Nanobody recognition of a DUF4325 domain-containing protein from Methanospirillum

A surface that mixes hydrocarbon with polar groups poses a double problem. A binder must cover the nonpolar side chains closely while compensating any hydroxyls and amides that it cuts off from water. The site on this DUF4325 domain-containing protein from Methanospirillum presented such a mixture, spread over helices and adjoining loops. All structures and binding effects described here were predicted by computation, and none was measured.

The target sequence was: MNIKVITLTGEHCISVDDGQKIFDLVHPLLEKGEDVTLDFTDIHICASPFFNTAIGQLLRDIPIEQLQGHLKFVNLSPYGNQVAKKVISNAKEYYTNPNLQKAIDDTLLGIAESA

The starting nanobody was: QVQLQESGGGLVQPGGSLRLSCAASGRIFSIPAVSWFRQAPGKEREFVAVADWEFDYTFYADSVQGRFTVSRDDAKNTVYLQMNSLKPEDTAVYYCAITVAVTPGRLEDYWGQGTQVTVSS

Computed backbone of the complex, before any changes:
């Protein structure tokens, strides 16, 4: 399935809300093993909150090998590609390492709550 | 829960400057990104700027490029929009939107209430 990102987000992929729109569309398709192509034609910028929400979240319950086999990006700017690559790498490390996951979770919840 | 306090708006003559502030309070672990939007009466909300602190990168709408600058003060959990060479078409309510890390892999957007900026001779 080919999805033109601009039809969901507009020209700028920067927000959590925009990222969630993409996630909600893509996640069920990938769970079924369907191929998904995200087309970034006419997108001016993609910021890390968008990619963390749209793509990073997928690695919570979709194995990286399934993601790599079925999810593709086209027409993404060089900067957008760098952001996406880093986000996927960080999410892969986080979700496949239970000790790291627990350490990060404890830090975020403990310190934020005491503040 | 996170709360935003926006300030720095007002009436200014064309060619003048204003600095908008958006101060965040509450449970804030980190603020990886901020966006600024504006909305004139009867018009759709318009993108102004984004700062992606994770990549030390900013991006501006063509209409404000070279005139507006986004910055931050991490010690105060405050972000700024410096607006120079203001024009009547910059008249709008300006909104800041911060992205907050709540848990690993989970980010949330928080929007300010809006700050009126009026550029008039």
């Amino acid at each position: 399935m080919n999805i033109k990102v601009i039809t969901l987000t507009g020209e700028h992929c920067i927000s959590v809300d925009d990222g969630q729109k993409i996630f909600d569309l893509v996640h069920p398709l990938l769970e079924k093993g369907e191929d998904v192509t995200l087309d970034f034609t006419d997108i001016h910028i993609c910021a890390s909150p968008f990619f963390n929400t749209a793509i990073g979240q997928l690695l919570r319950d979709i194995p990286i090998e399934q993601l790599q086999g079925h999810l593709k990006f086209v027409n993404l700017s060089p900067y957008g590609n760098q952001v996406a690559k880093k986000v996927i790498s960080n999410a892969k490390e986080y979700y496949t390492n239970p000790n790291l996951q627990k350490a990060i979770d404890d830090t975020l919840l403990g310190i934020a709550e005491s503040a | 829960q996170v709360q935003l306090q926006e300030s720095g708006g007002g009436l200014v003559q064309p060619g003048g400057s204003l600095r908008l502030s958006c101060a965040a309070s509450g449970r804030i672990f980190s603020i990886p990104a901020v966006s600024w939007f504006r909305q004139a009466p009867g018009k759709e909300r318009e993108f102004v700027a984004v700062a992606d602190w994770e990549f030390d990168y900013t991006f501006y709408a063509d209409s404000v490029q070279g005139r507006f600058t986004v910055s931050r003060d991490d010690a105060k959990n405050t972000v700024y929009l410096q607006m120079n060479s203001l024009k009547p078409e910059d008249t709008a309510v300006y909104y800041c939107a911060i992205t907050v890390a709540v848990t690993p892999g989970r980010l949330e957007d928080y929007w300010g209430q809006g700050t009126q900026v009026t550029v008039s001779s």

Residues are numbered sequentially along each chain, without an antibody numbering scheme. In the starting complex, CDR1 touched target P49, L108, I111 and A112, while CDR2 lay against the region around target S48 and the helix bearing Y79. CDR3 reached from target V16 to L108, and framework residue F47 covered target H12 and I14. Each variant was built on, and compared with, the best design so far, called the incumbent.

The substitution F59L left computed binding essentially unchanged. The CDR2 phenylalanine had touched target H44 and I45, whereas leucine reached only I45. Binder R27 also lost target A112, and binder P104 lost target Y94, suggesting that these contacts contributed little. The starting design remained the incumbent.

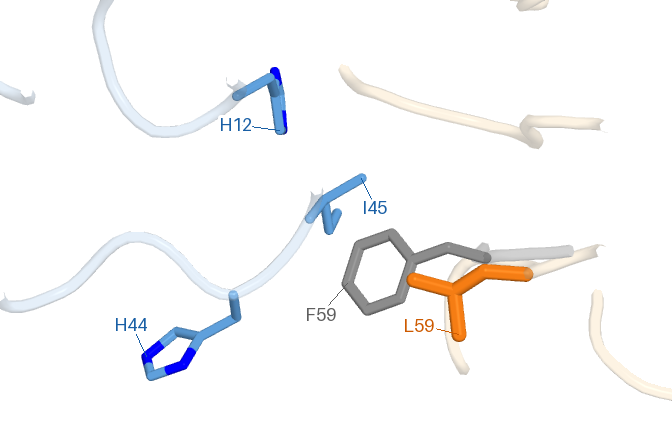
F59L is shown with the old side chain in gray, the new one in orange, and target H12, H44 and I45 in blue. The close-ups each come from a single predicted structure, whose polar contacts are dashed; some don't hold up in repeat predictions, and the text doesn't count them.

S35F+F55H scored far below the incumbent and was dropped. Binder S35 had only grazed target I14, while binder F55 had rested against target S48, Y79, V83 and K86. The variant could not be placed reliably on the target. Crowding at 35 or added polarity at 55 might have been responsible, but the two effects could not be separated.

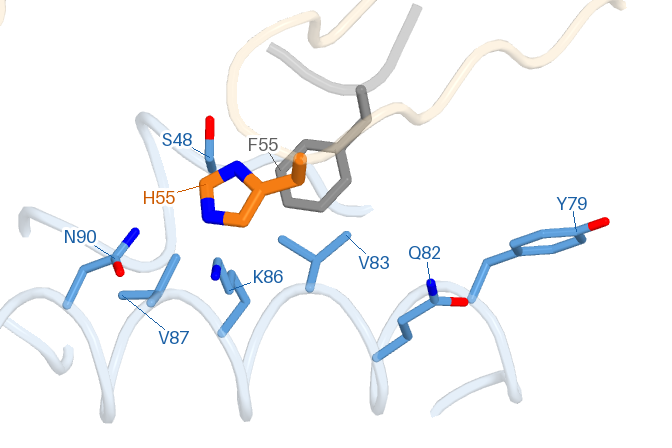
F55H is shown with target S48, Y79, Q82, V83, K86, V87 and N90.

With F29W+Y57S, computed binding went up, and the pair was carried forward. In CDR1, tryptophan kept the phenylalanine's contact with target L108 but lost I111. In CDR2, tyrosine had lain against target I45 and Y79; serine gave up I45 and formed a hydrogen bond to Y79, which binder F59 now touched as well. The smaller residue may have let the loop settle around the target ring, although this variant alone could not apportion the gain.

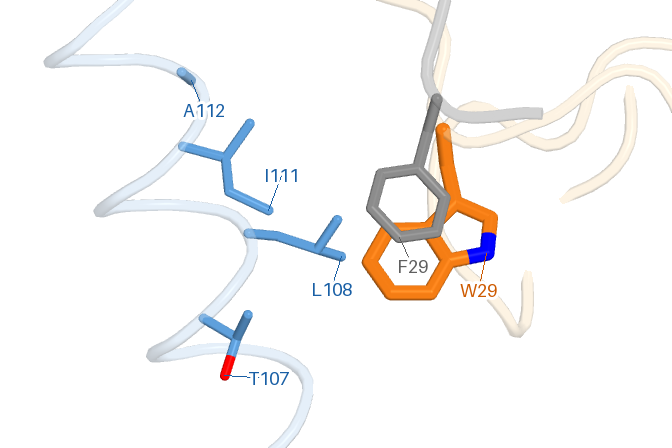
F29W appears beside target T107, L108, I111 and A112.

F55M was predicted to stabilize the complex and became part of the incumbent. Methionine retained target V83 and K86, exchanging the ring's contacts with S48 and Y79 for one with Q82. Elsewhere, binder W29 gained target I104. A flexible nonpolar chain probably followed the helix surface better than a rigid ring did.

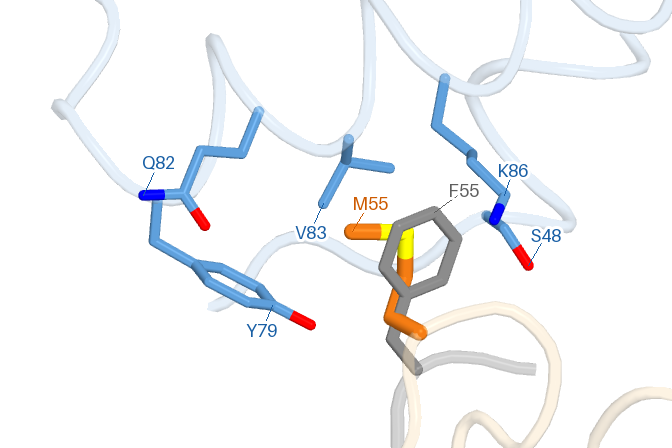
F55M is drawn with target S48, Y79, Q82, V83 and K86.

The reversion S57Y was computed to be unfavorable, so serine stayed. Tyrosine touched target I45 but lost the hydrogen bond and contact with target Y79. Binder F59 also lost Y79, and a new contact between binder V50 and target I45 did not compensate. This isolated a benefit of serine, plausibly its ability to bond to the target tyrosine while leaving room for a neighbor.

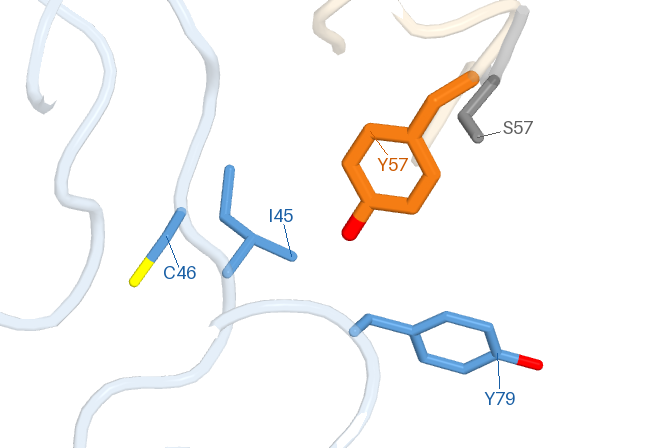
S57Y is shown near target I45, C46 and Y79.

Computed binding went down with S35I, which was not kept. Where serine had scarcely reached target I14, isoleucine contacted both I14 and S15. The added contacts did not explain the loss, though a bulky side chain may have fitted poorly here.

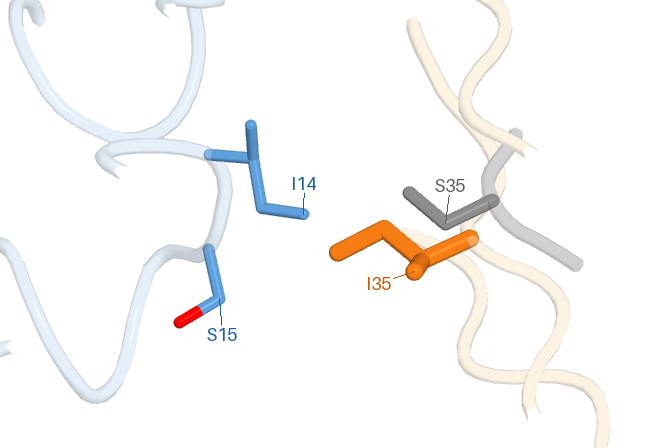
S35I appears with target I14 and S15.

D52Y was predicted to destabilize the complex severely and was discarded. The CDR2 aspartate had fitted against target A47 and S48, hydrogen bonding to both the backbone and the side chain of S48. With tyrosine, no dependable binding geometry emerged. A large phenol presumably could not reproduce the paired bonds of a compact carboxylate.

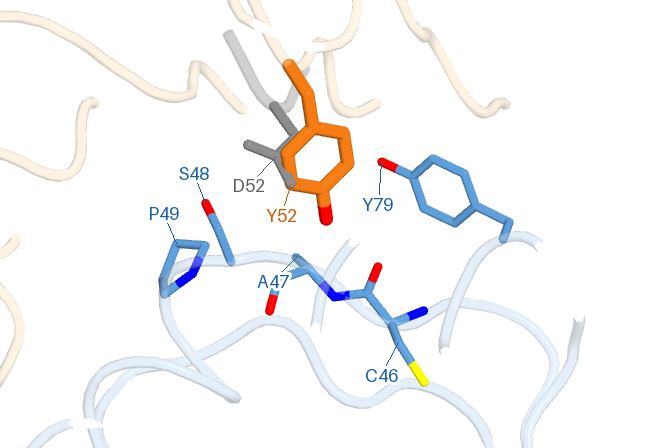
D52Y is drawn among target C46, A47, S48, P49 and Y79.

A33G+V102A scored far below the incumbent, and neither substitution was retained. In CDR1, removing the alanine methyl group ended steady contact with target P49. In CDR3, valine and alanine alike only brushed target L108. The lost proline contact offered one explanation, but greater backbone freedom at 33 or altered loop support at 102 could also have contributed.

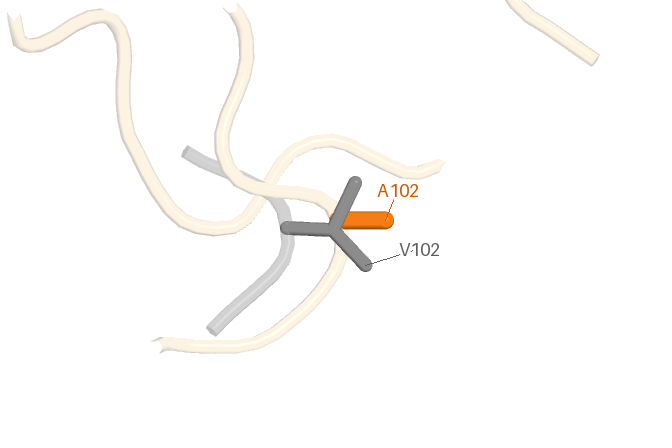
V102A is shown with no target residue near enough to be drawn.

D52A was computed to be strongly unfavorable, and aspartate was kept. Alanine removed the carboxylate that had bonded to target S48, and the bound arrangement again became uncertain. Since a small replacement fared badly just as a large one had, the missing hydrogen bonds were a likelier common cause than crowding.

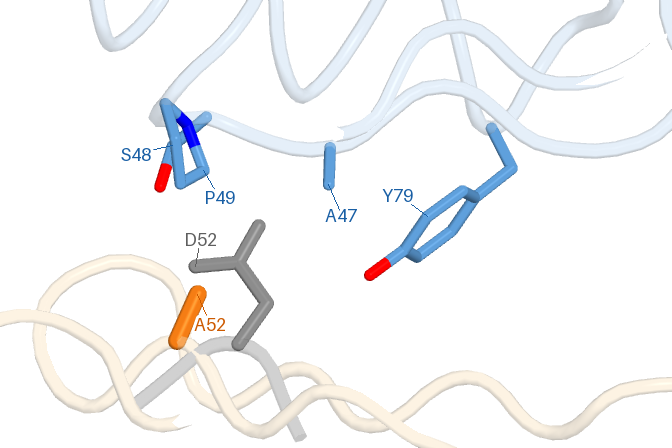
D52A appears beside target A47, S48, P49 and Y79.

G105R raised computed binding and gave a new incumbent. The CDR3 glycine had made only glancing contact with target R60 and Y95. Arginine lay along target A91, Y94 and Y95 and formed a hydrogen bond to target N52, while binder D109 gained contact with target S15. The long side chain apparently suited this mixed patch, covering aromatic surface while offering a donor to the amide.

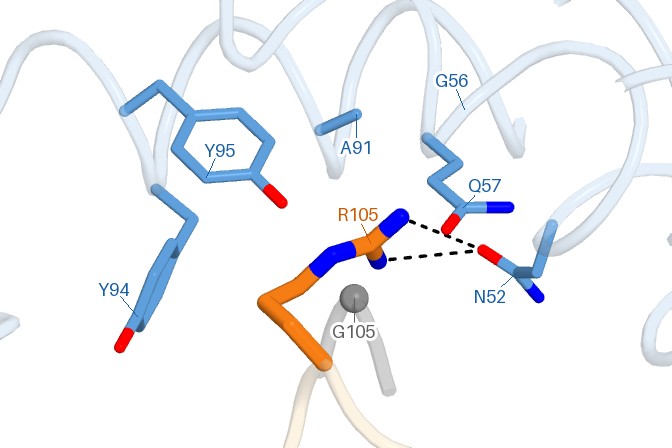
G105R is shown with target N52, G56, Q57, A91, Y94 and Y95.

L107N scored below the incumbent and was set aside. The CDR3 leucine had nestled against target V16, P49 and N52, all of which asparagine merely skimmed. An amide of similar size was probably a poor substitute for hydrocarbon against valine and proline.

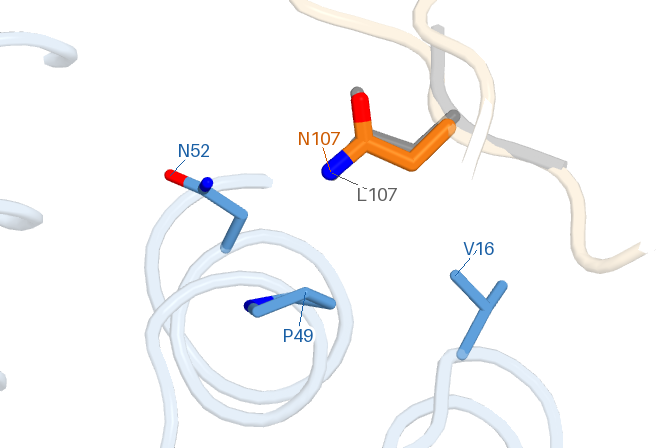
L107N is drawn with target V16, P49 and N52.

M55S+E108S was predicted to destabilize the complex and was not adopted. In this incumbent, binder M55 spanned target Y79, Q82, V83 and K86; serine reached only V83. Binder residue 108 remained at the fringe of target V16, and binder L107 lost target P49. Reduced coverage of the helix was a plausible cause, although neither substitution was tested alone.

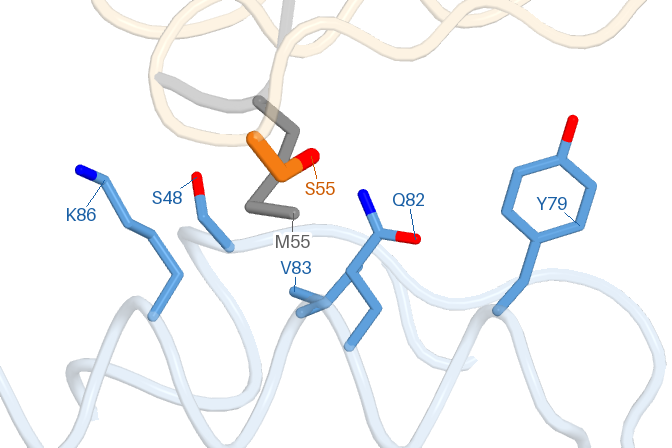
M55S appears with target S48, Y79, Q82, V83 and K86.

T103M made no appreciable difference to computed binding, and threonine remained. Both side chains at this CDR3 position touched target L108, so the extra length of methionine found no new partner.

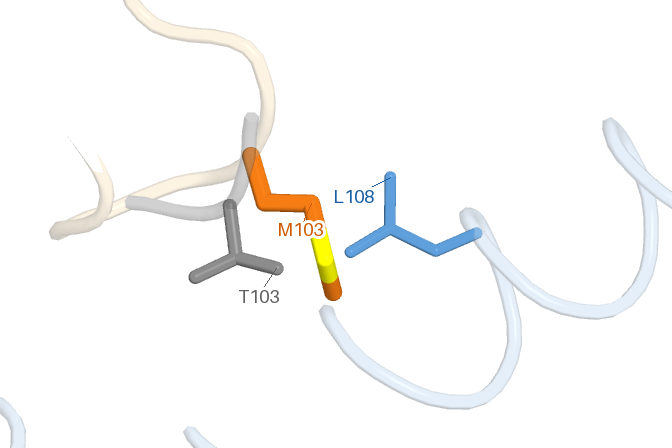
T103M is shown beside target L108.

Computed binding fell sharply with A33I, which was rejected. Alanine had sat against target P49, but the isoleucine variant yielded no trustworthy model of the complex. The space next to the proline ring seemed to admit a methyl group but not a larger, branched chain.

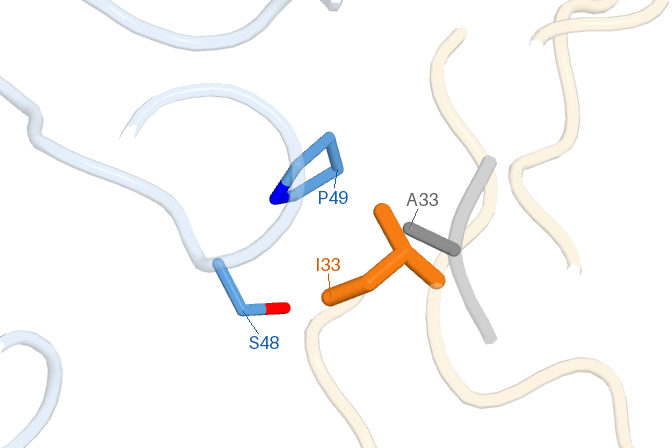
A33I is drawn next to target S48 and P49.

V50I+E54M was computed to be unfavorable, leaving the incumbent in place. Binder residue 50 touched target I14 in either form. Binder E54 had made hydrogen bonds to target S48, N52 and N90, and methionine lost these while keeping contact with S48 and a backbone hydrogen bond with target K86. The missing polar network was the most visible change, though a cost from V50I could not be excluded.

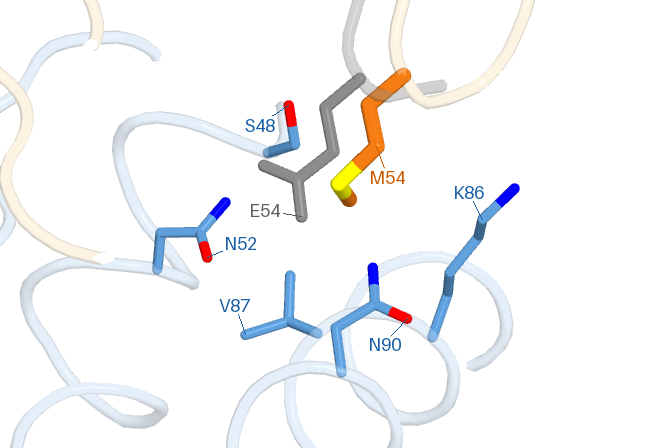
E54M is shown among target S48, N52, K86, V87 and N90.

R27V scored about level with the incumbent and was not carried forward. Valine preserved the CDR1 arginine's contact with target A112, while binder D109 lost its contact with target S15. Neither length nor positive charge appeared important at position 27.

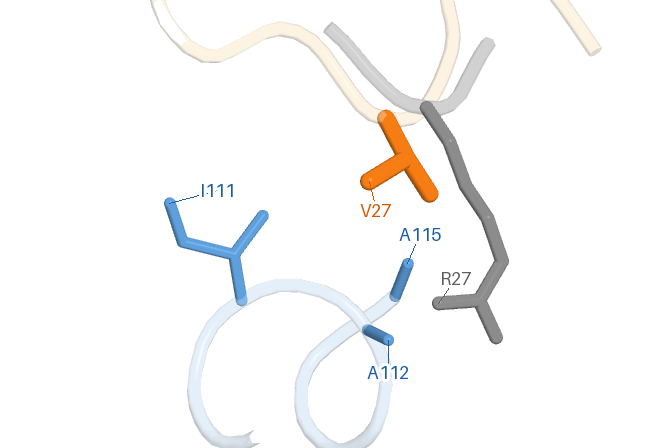
R27V appears near target I111, A112 and A115.

E54L+T99P lowered computed binding and was dropped. Leucine touched target S48 and K86 but made none of the glutamate's hydrogen bonds, including the backbone one. In CDR3, proline kept the threonine's contact with target P49. Both nonpolar replacements of binder E54 had now accompanied a loss, which suggested a role for its carboxylate, although each had come with another substitution.

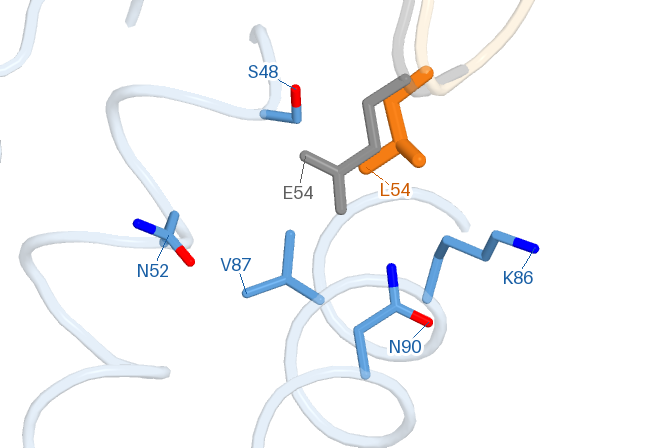
E54L is drawn with target S48, N52, K86, V87 and N90.

M55W was predicted to destabilize the complex greatly, so methionine stayed. Tryptophan retained target V83 and K86 but lost Y79 and Q82. Binder W29 also parted from target I104 and T107, and binder E54 lost its hydrogen bond to target N90. Such distant changes suggested that the bulky indole had shifted the nanobody on the site.

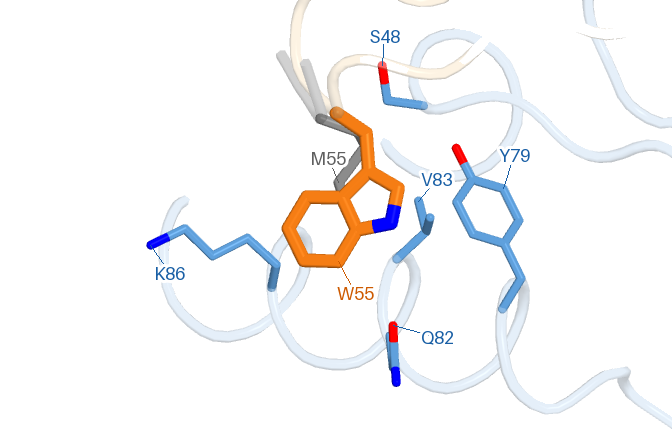
M55W is shown with target S48, Y79, Q82, V83 and K86.

F59L, repeated on the current incumbent, again left computed binding about the same and was not adopted. Phenylalanine now touched target I45 and Y79, and leucine kept only Y79. In both backgrounds, a smaller nonpolar residue appeared sufficient.

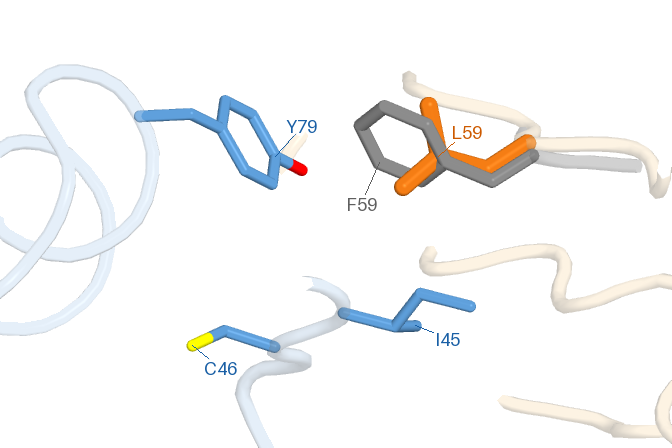
F59L appears beside target I45, C46 and Y79.

The best design overall carried F29W+F55M+Y57S+G105R. It scored far above the starting nanobody in predicted binding, and its interface was modelled with confidence.

Its sequence was: QVQLQESGGGLVQPGGSLRLSCAASGRIWSIPAVSWFRQAPGKEREFVAVADWEMDSTFYADSVQGRFTVSRDDAKNTVYLQMNSLKPEDTAVYYCAITVAVTPRRLEDYWGQGTQVTVSS

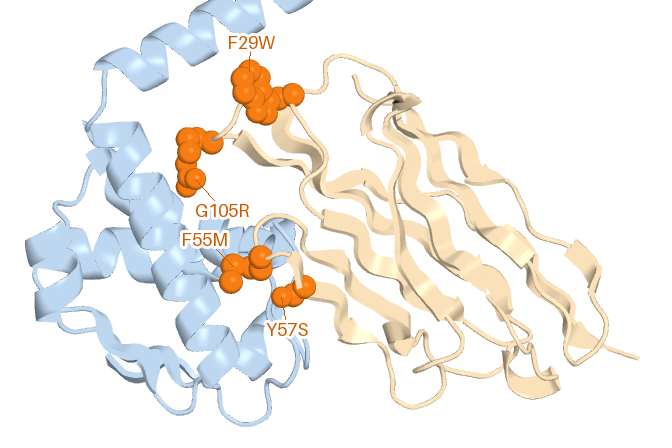
The whole final complex is shown with the target in pale blue, the binder in pale orange, and side chains that differ from the start as orange spheres.

The predictions favored a binder with a polar center in CDR2, surrounded by closely fitted nonpolar contacts. Aspartate at binder position 52, bonded to target S48, was the clearest polar requirement. Glutamate at 54, linking target S48, N52 and N90, had support only from paired substitutions. Along the neighboring helix, the preferred binder residues were a flexible methionine at 55 and a small serine at 57 that could bond to target Y79.

Around target P49, the predictions favored a small alanine at binder position 33 and a nonpolar leucine at 107. Arginine at 105 usefully joined target N52 to the Y94 and Y95 patch. Binder W29 covered target I104, T107 and L108, but its separate contribution was unknown, and the contacts of binder F47 and D109 were never tested by substitution. Binder positions 27, 59 and 103 tolerated the replacements tried. The changes to avoid, by these predictions, were added bulk at 33 or 35, large rings at 55 or 57, a polar amide at 107, and removal of the carboxylate at 52 or, less certainly, at 54.